# Fitting a helical minibinder to a charged, partly hydrophobic surface

The site on UPF0235 protein B6U72_03400, from unclassified Candidatus Altiarchaeales, posed a mixed chemical problem. Lysines and acidic side chains lay among phenylalanines and isoleucines, so a binder had to cover hydrophobic surface without stranding polar groups away from water. All structures and binding changes described here were computed predictions, not laboratory observations.

Target sequence: MKETREGILVDVKVIPNATKEGLFYDPAKNLLKIKVSKPPIKGKANKRVIELVTKALGECEIISGGKRREKTLLLKNTTPEEFREKIDFII

Starting 89-residue minibinder: NNNGADEDAAREAYARARAAGLSESAALDIYLVALNSHIFRTHLRIRRAKSEEEREYYRDLLRRLKALYEEVLQQDNRVQERIEAEAAQ

In silico complex, binder last:
């Protein structure tokens, strides 16, 4: 992840058609896997991604990646230390 | 005493999913969710521990659960890569 003035940038990969939805962090790759139960349709999965991340980690915004599975999220008002603490406890 | 009981419970959730006919991908979803749940509860037990002996016991459990989580996550990565490769054909 990368720190900015507004929060941190986190690389994510969206996994569609999952049996259980959730967030799964891979520290070796510095990658947040986001499993959603529905197929990706014209990027509309983005709303579900935002919902899951907001619930678990806080307010966020998709900065790049658009409709692709590989995206970058901004976690707003979040320091790297706060992110590590949340990931350590939840996900 | 948790001598592997939490690890065994998560493995059993995976095994039950496979026995019920779910795909490896679906069973791994269930396994990872179970491991996250055990990890979360173990953090709470560390916070609530009333002695250093009890706290160290749960810290050791946490280390084992996280190690298992990482192993299962790598297995899930391999399965997802296989699925993506097949879909690209």
């Amino acid at each position: 992840m990368k720190e900015t003035r507004e929060g941190i940038l986190v690389d994510v990969k969206v996994i569609p058609n999952a049996t259980k939805e959730g967030l799964f962090y891979d520290p070796a790759k510095n990658l947040l896997k986001i499993k959603v139960s529905k197929p990706p349709i014209k990027g509309k999965a983005n709303k579900r991604v935002i919902e899951l991340v907001t619930k678990a980690l806080g307010e966020c915004e998709i900065i790049s990646g658009g409709k692709r599975r590989e995206k970058t999220l901004l976690l707003k008002n979040t320091t790297p230390e706060e992110f590590r603490e949340k990931i350590d406890f939840i996900i | 005493n948790n001598n592997g009981a939490d690890e065994d419970a998560a493995r059993e959730a995976y095994a039950r999913a496979r026995a019920a006919g779910l795909s490896e991908s679906a069973a791994l979803d269930i396994y990872l969710v179970a491991l996250n749940s055990h990890i979360f509860r173990t953090h709470l037990r560390i916070r609530r521990a009333k002695s250093e002996e009890e706290r160290e016991y749960y810290r050791d459990l946490l280390r084992r659960l996280k190690a298992l989580y990482e192993e299962v996550l790598q297995q899930d990565n391999r399965v997802q890569e296989r699925i993506e490769a097949e879909a690209a054909q």

The binder's helix 2 ran from the target's loop at Thr19 and Lys20, past Phe24, to Asp88 and Phe89. Helix 3 also reached Asp88 and crossed the target's strand residues, including Tyr25, Asp26, Lys33 and Lys35. Each variant was made from, and compared with, the best design up to that point, called the parent sequence.

## 1. Gln80→Lys

Put simply, Gln80→Lys was predicted to make the binder stick far less tightly. On helix 3, Gln80 had rested against the target's Ile15, whereas the variant had no reliable bound pose. The added positive charge may have been repelled by the target's nearby Lys33 and Lys35. The parent sequence was kept.

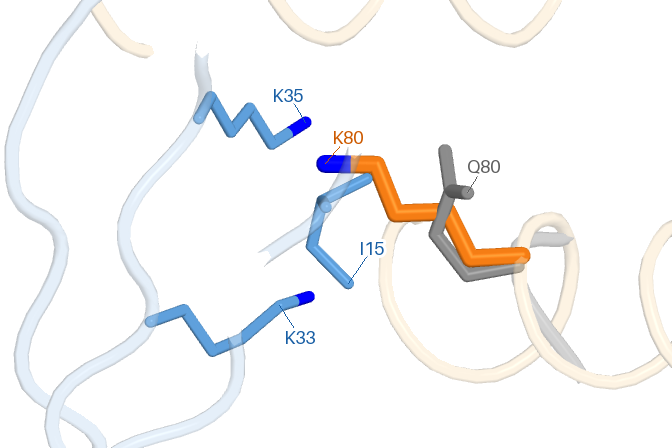
Gln80→Lys overlaid on the parent pose near Ile15, Lys33 and Lys35, with the old side chain gray, the new one orange and target residues blue. Dashes in these pictures mark polar contacts in a single prediction; the text follows the consensus of the predictions, so the two can differ.

## 2. Asn77→Phe

With Asn77→Phe, predicted binding went down sharply. Asn77 on helix 3 had hydrogen-bonded to the target's Asp26 and Lys33, and the variant could not be placed with confidence. A bulky ring unable to make those bonds was probably a poor neighbour for charged groups, and asparagine stayed.

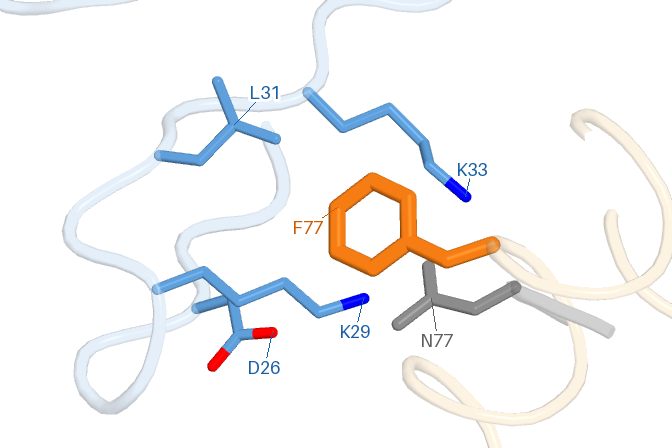
Asn77→Phe beside target Asp26, Lys29, Leu31 and Lys33.

## 3. Lys66→His

The takeaway for Lys66→His was that modelled binding deteriorated. Lys66 on helix 3 had formed a salt bridge with the target's Asp88, but histidine kept no consistent contact. Being shorter and mostly uncharged at neutral pH, it likely lacked both the reach and the attraction. The mutation was dropped.

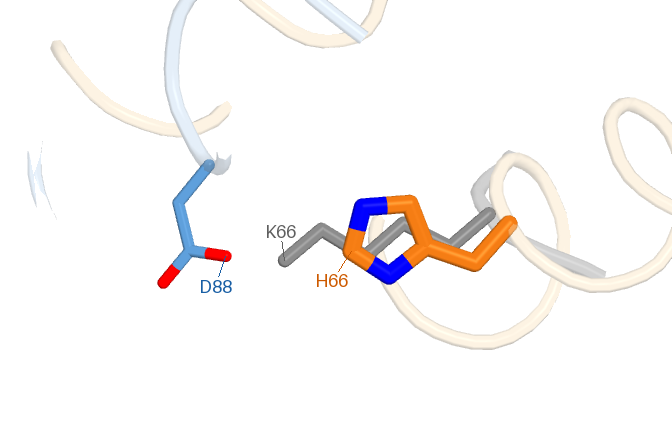
Lys66→His with target Asp88.

## 4. Asn36→Ala

Modelling Asn36→Ala suggested much poorer binding. Asn36, midway along helix 2, had lain against the target's Phe24, and no convincing complex emerged without it. Trimming the side chain to a methyl group may have left a gap in the middle of the interface. The parent sequence stood.

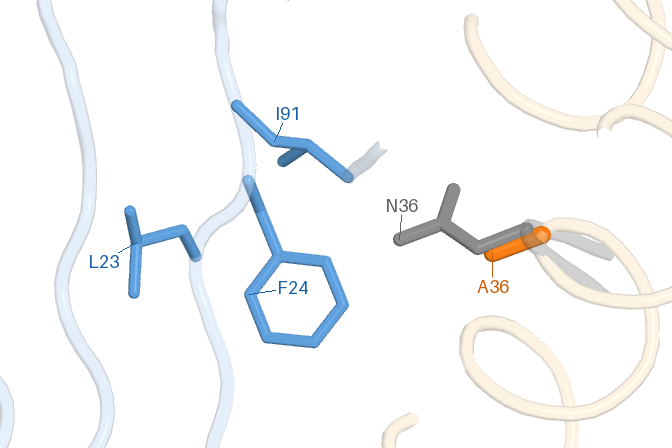
Asn36→Ala overlaid on the parent pose near target Leu23, Phe24 and Ile91.

## 5. His43→Arg + Arg47→Ile + Glu84→Met

The bottom line on His43→Arg + Arg47→Ile + Glu84→Met was poorer predicted binding. On helix 2, His43 had bonded to the backbone of target Asp88 and, with Arg47, covered target Phe89. On helix 3, Glu84 had paired with the target's Lys13 and Arg69, which uncharged methionine could not do. With the pose uncertain, no single mutation could be blamed, and none was kept.

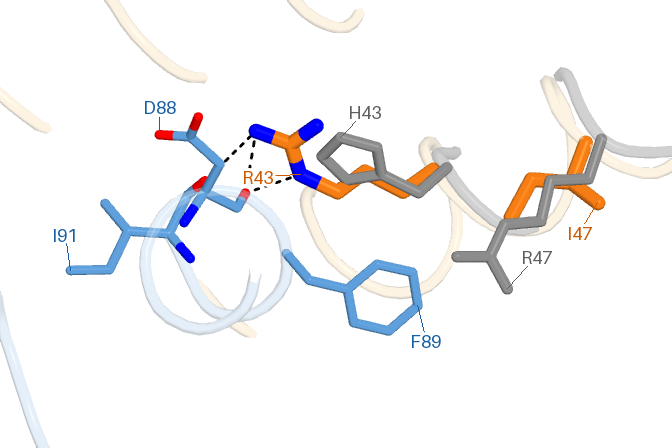
His43→Arg + Arg47→Ile near target Asp88, Phe89 and Ile91.

## 6. Leu73→Ile

A check of Leu73→Ile flagged predicted affinity as up. Leucine on helix 3 had touched the target's Asp26; isoleucine did so too and also met Lys33, while the binder's Glu70 settled against target Pro27. Branching closer to the backbone apparently fitted these strands better at the same side-chain size. This variant became the parent sequence.

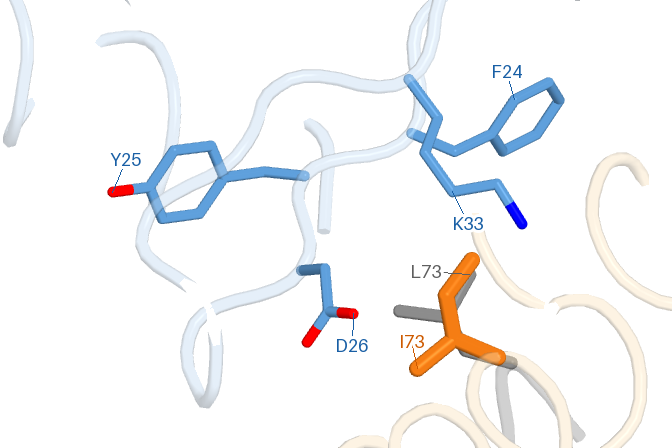
Leu73→Ile among target Phe24, Tyr25, Asp26 and Lys33.

## 7. Val33→His

In short, Val33→His was predicted to leave the binder sticking about as before. On helix 2, histidine preserved valine's packing with the target's Lys20 and Phe24 and added a hydrogen bond to the Glu21 backbone. However, binder Asp29 slipped off target Lys20, and binder Asn36 lost a bond to the target's Leu23 backbone. Gain and losses may have cancelled, and the parent sequence was unchanged.

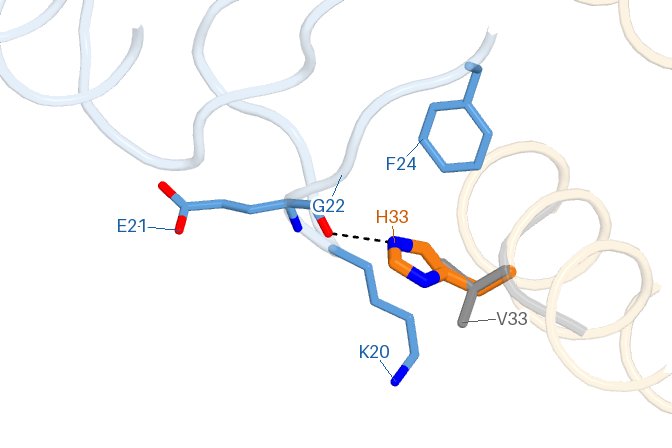
Val33→His beside target Lys20, Glu21, Gly22 and Phe24.

## 8. Tyr69→Phe + Asn77→His + Glu81→Arg

With Tyr69→Phe + Asn77→His + Glu81→Arg, computed binding fell steeply, and the pose was unresolved. These helix 3 mutations removed the tyrosine hydroxyl, the likely partner of the target's Tyr25 backbone, and replaced the amide bonded to target Asp26 and Lys33. They also reversed the charge facing target Lys29. Any of them could have contributed, and all were discarded.

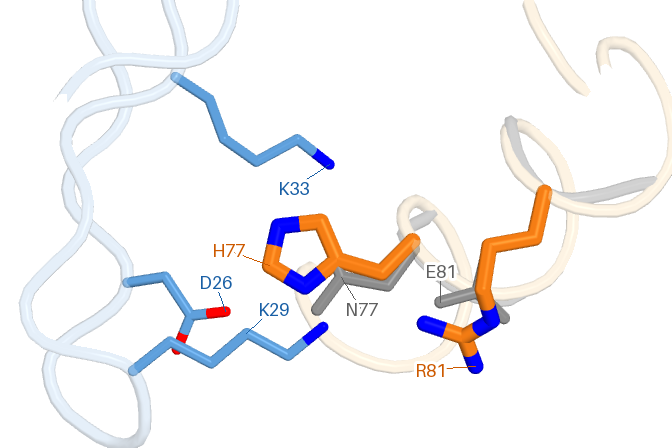
Asn77→His + Glu81→Arg overlaid on the parent pose near target Asp26, Lys29 and Lys33.

## 9. His43→Gly + Tyr69→Phe + Glu81→Leu

The upshot of His43→Gly + Tyr69→Phe + Glu81→Leu was that predicted binding deteriorated greatly, leaving no dependable pose. Glycine removed the side chain that had met target Asp88 and Phe89 and may have loosened helix 2, while leucine could not pair with target Lys29. The Tyr69 hydroxyl was again missing, though its effect was not isolated. The parent sequence was retained.

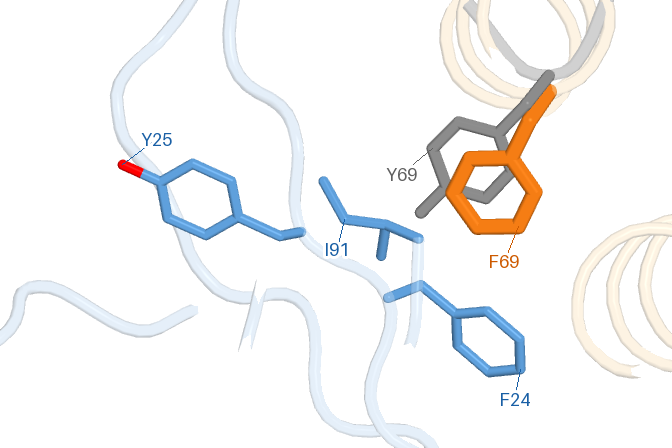
Tyr69→Phe overlaid on the parent pose near target Phe24, Tyr25 and Ile91.

## 10. Asn36→Phe

Evaluating Asn36→Phe suggested poorer binding in the model. In the parent sequence, Asn36 touched the target's Phe24 and hydrogen-bonded to the backbones of Leu23 and Ile90. Phenylalanine only leaned on Ile90, and binder Val33 lost touch with Phe24. Hydrophobic bulk seemed a poor substitute for an amide among backbone polar groups, and it was not adopted.

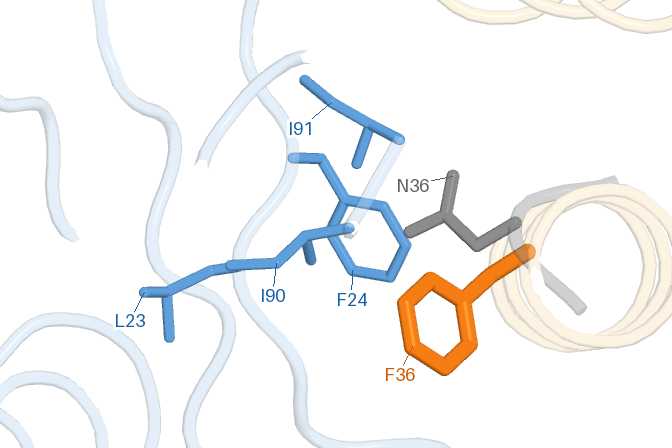
Asn36→Phe among target Leu23, Phe24, Ile90 and Ile91.

## 11. Phe40→Tyr + Tyr69→Glu + Glu84→Gln

The net result of Phe40→Tyr + Tyr69→Glu + Glu84→Gln was far poorer predicted binding, without a trustworthy pose. Glutamate put a charge where the Tyr69 ring had lain against target Phe24 and Ile91, plausibly a costly exchange. But helix 2 also gained a hydroxyl near target Phe89, and position 84 lost the charge that paired with target Lys13 and Arg69. The causes could not be separated, and the variant was set aside.

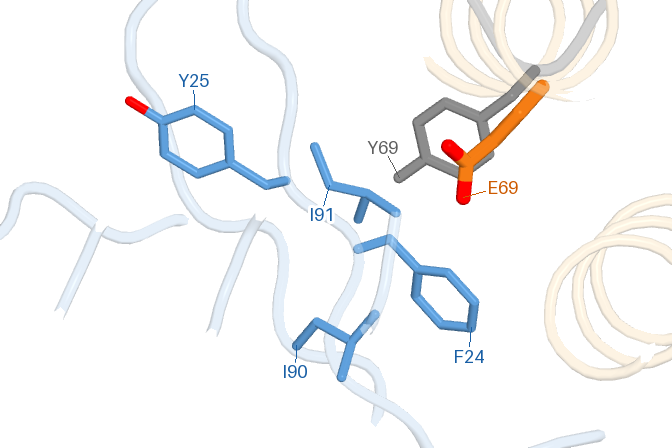
Tyr69→Glu overlaid on the parent pose near target Phe24, Tyr25, Ile90 and Ile91.

## 12. Val33→His + Asn36→Gln + Lys66→Arg

For Val33→His + Asn36→Gln + Lys66→Arg, the affinity prediction pointed up. His33 again bonded to the target's Glu21 backbone, and binder Asp29 again left target Lys20. This time, however, Gln36 maintained the bonds to the target's Leu23 and Ile90 backbones. Arg66 traded the salt bridge with target Asp88 for a bond to its backbone and packing against Ile91.

The longer glutamine may have accommodated histidine better than asparagine had, but arginine could equally have mattered. All three mutations entered the parent sequence.

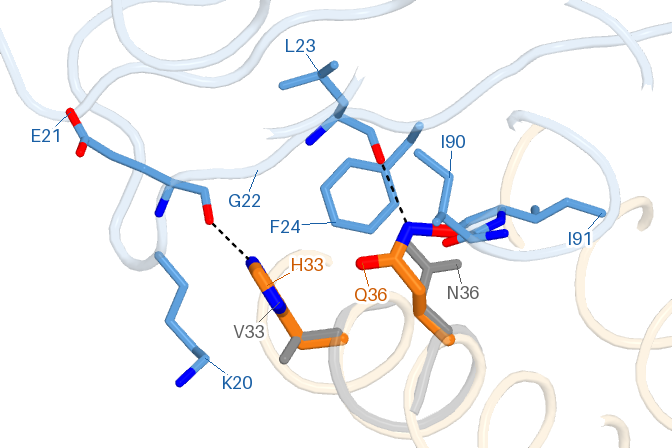
Val33→His + Asn36→Gln with target Lys20 through Phe24, Ile90 and Ile91.

## 13. Gln80→Asp

Put simply, Gln80→Asp left the modelled grip about as tight as before. Aspartate stayed against the target's Ile15 and added a salt bridge to Lys33. Elsewhere, binder Arg66 paired with target Asp88 but left Ile91, binder Asp29 gained packing with target Lys35, and binder Ile73 lost target Lys33. The exchanges seemed to balance, so Gln80 remained.

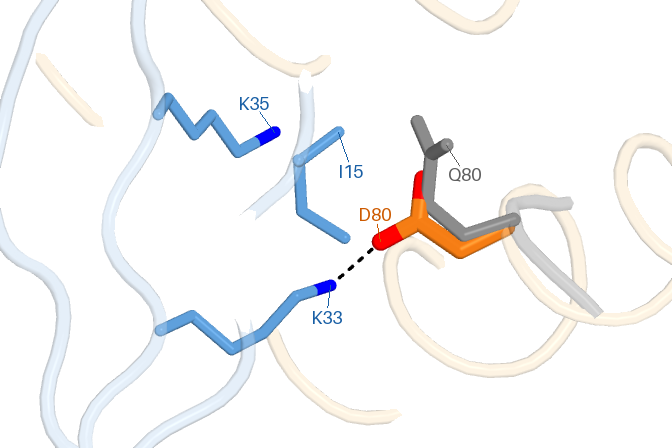
Gln80→Asp near target Ile15, Lys33 and Lys35.

## 14. Gln80→Lys

With Gln80→Lys in the updated parent sequence, predicted binding again dropped sharply. Glutamine had still touched target Ile15, and lysine again gave no credible complex. Since aspartate had been tolerated, the likely trouble was positive charge among the target's lysines, more than the loss of glutamine itself. The mutation was rejected.

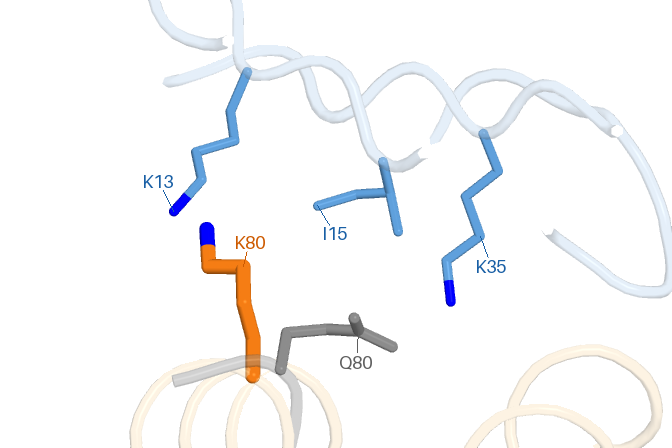
Gln80→Lys overlaid on the parent pose near target Lys13, Ile15 and Lys35.

## 15. His43→Asn

The takeaway for His43→Asn was that computed binding improved. Asparagine kept the bond to the target's Asp88 backbone and the packing with Phe89, and also bonded to the Phe89 backbone. Binder Ile39 gained contact with target Ile90, although binder Gln36 lost its hydrogen bond there. A compact amide probably suited the backbone at the end of this target helix better than a ring. Asn43 joined the parent sequence.

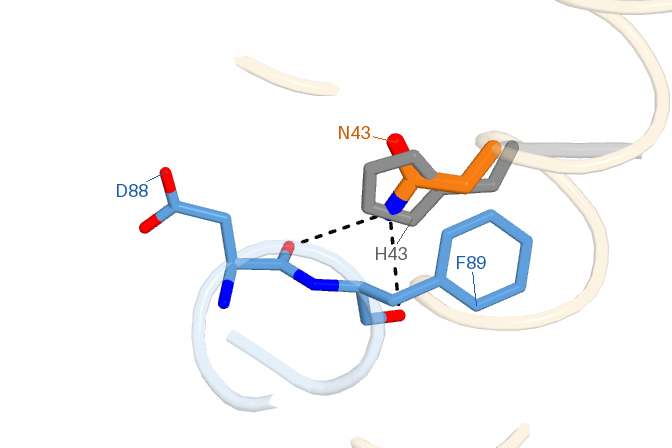
His43→Asn beside target Asp88 and Phe89.

## 16. His33→Ile

Modelling His33→Ile suggested much poorer binding. Isoleucine still lay against the target's Lys20 and Phe24 but made no bond to the Glu21 backbone, and binder Asp29 shifted its packing from target Thr19 to Lys20. The hydrogen bond appeared valuable in this background, even though valine and histidine had been about equal in an earlier one. His33 was kept.

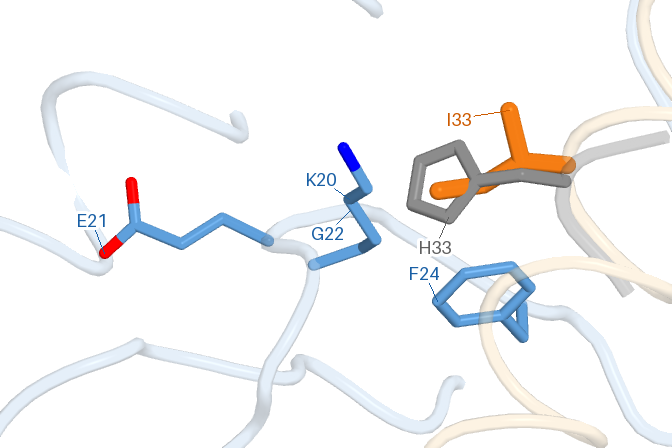
His33→Ile near target Lys20, Glu21, Gly22 and Phe24.

## 17. Asp76→Ala

The bottom line on Asp76→Ala was far poorer predicted binding. Asp76 on helix 3 had formed salt bridges with the target's Lys33 and Lys35, whereas alanine merely grazed Lys33. Binder Asp29 also let go of target Thr19, and binder Ile73 shifted from target Lys33 to Phe24. The carboxylate likely anchored this lysine-rich patch, and it stayed in the parent sequence.

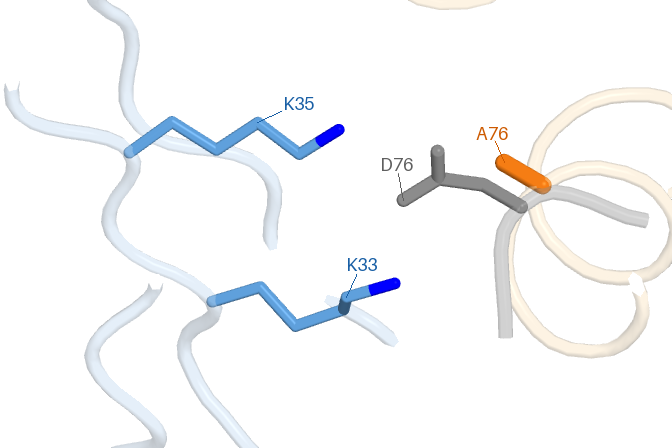
Asp76→Ala facing target Lys33 and Lys35.

## 18. Ile73→Leu

A check of Ile73→Leu flagged predicted affinity as sharply down. Restoring leucine preserved contact with target Asp26 but lost Lys33, mirroring variant 6 and supporting the idea that branching mattered here. That small contact change did not fully explain the size of the drop. Isoleucine remained.

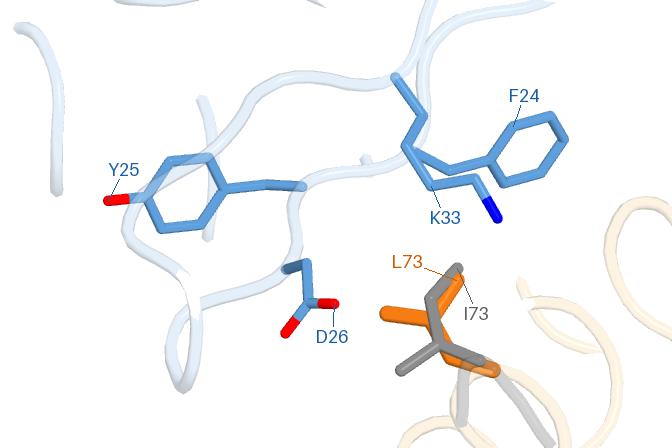
Ile73→Leu among target Phe24, Tyr25, Asp26 and Lys33.

## 19. Ala26→Gly + His33→Phe + Glu81→Arg

In plain terms, Ala26→Gly + His33→Phe + Glu81→Arg was predicted to make the binder stick less tightly. On helix 2, Gly26 scarcely reached target Thr19, where alanine had rested, and Phe33 kept target Lys20 but lost Phe24 and the Glu21 backbone bond. Arg81 replaced a salt bridge to target Lys29 with a like charge close by. New packing by binder Asp29 and Ile30 against target Ala18 and Thr19 apparently did not offset the combined losses, and the parent sequence stood.

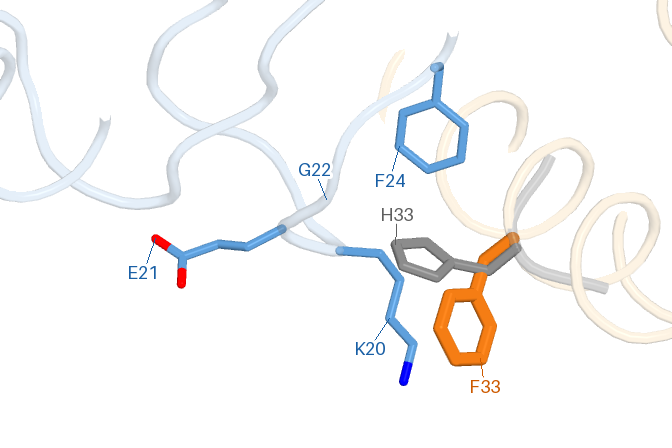
His33→Phe beside target Lys20, Glu21, Gly22 and Phe24.

## What the target wanted from a binder

The best design was variant 15, carrying Val33→His + Asn36→Gln + His43→Asn + Lys66→Arg + Leu73→Ile. It had a confidently modelled interface and was predicted to bind far better than the starting design.

Final sequence: NNNGADEDAAREAYARARAAGLSESAALDIYLHALQSHIFRTNLRIRRAKSEEEREYYRDLLRRLRALYEEVIQQDNRVQERIEAEAAQ

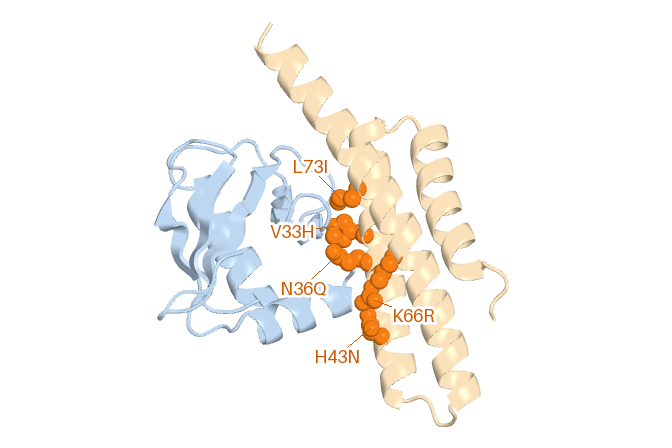
The final complex, with the target pale blue, the binder pale orange and side chains that differ from the start as orange spheres.

Along binder helix 2, the predictions favored polar side chains that could pack while bonding to the target's backbone: His33 to Glu21, Gln36 to Leu23, and Asn43 to Asp88 and Phe89. The benefit of His33 and Gln36 appeared only as a set with Arg66.

Along helix 3, they favored a long basic side chain at 66 near target Asp88, isoleucine at 73, a carboxylate at 76 for target Lys33 and Lys35, and a small amide at 77 for target Asp26 and Lys33. Position 80 accepted glutamine or aspartate. Binder Phe40, Tyr69, Glu81 and Glu84 also lined the interface, but were mutated only in groups, so their individual worth stayed uncertain.

The predictions argued against lysine at 80, histidine at 66 and leucine at 73. Above all, they disfavored replacing the hydrogen-bonding or charged groups at 33, 36, 76 and 77 with purely hydrophobic side chains.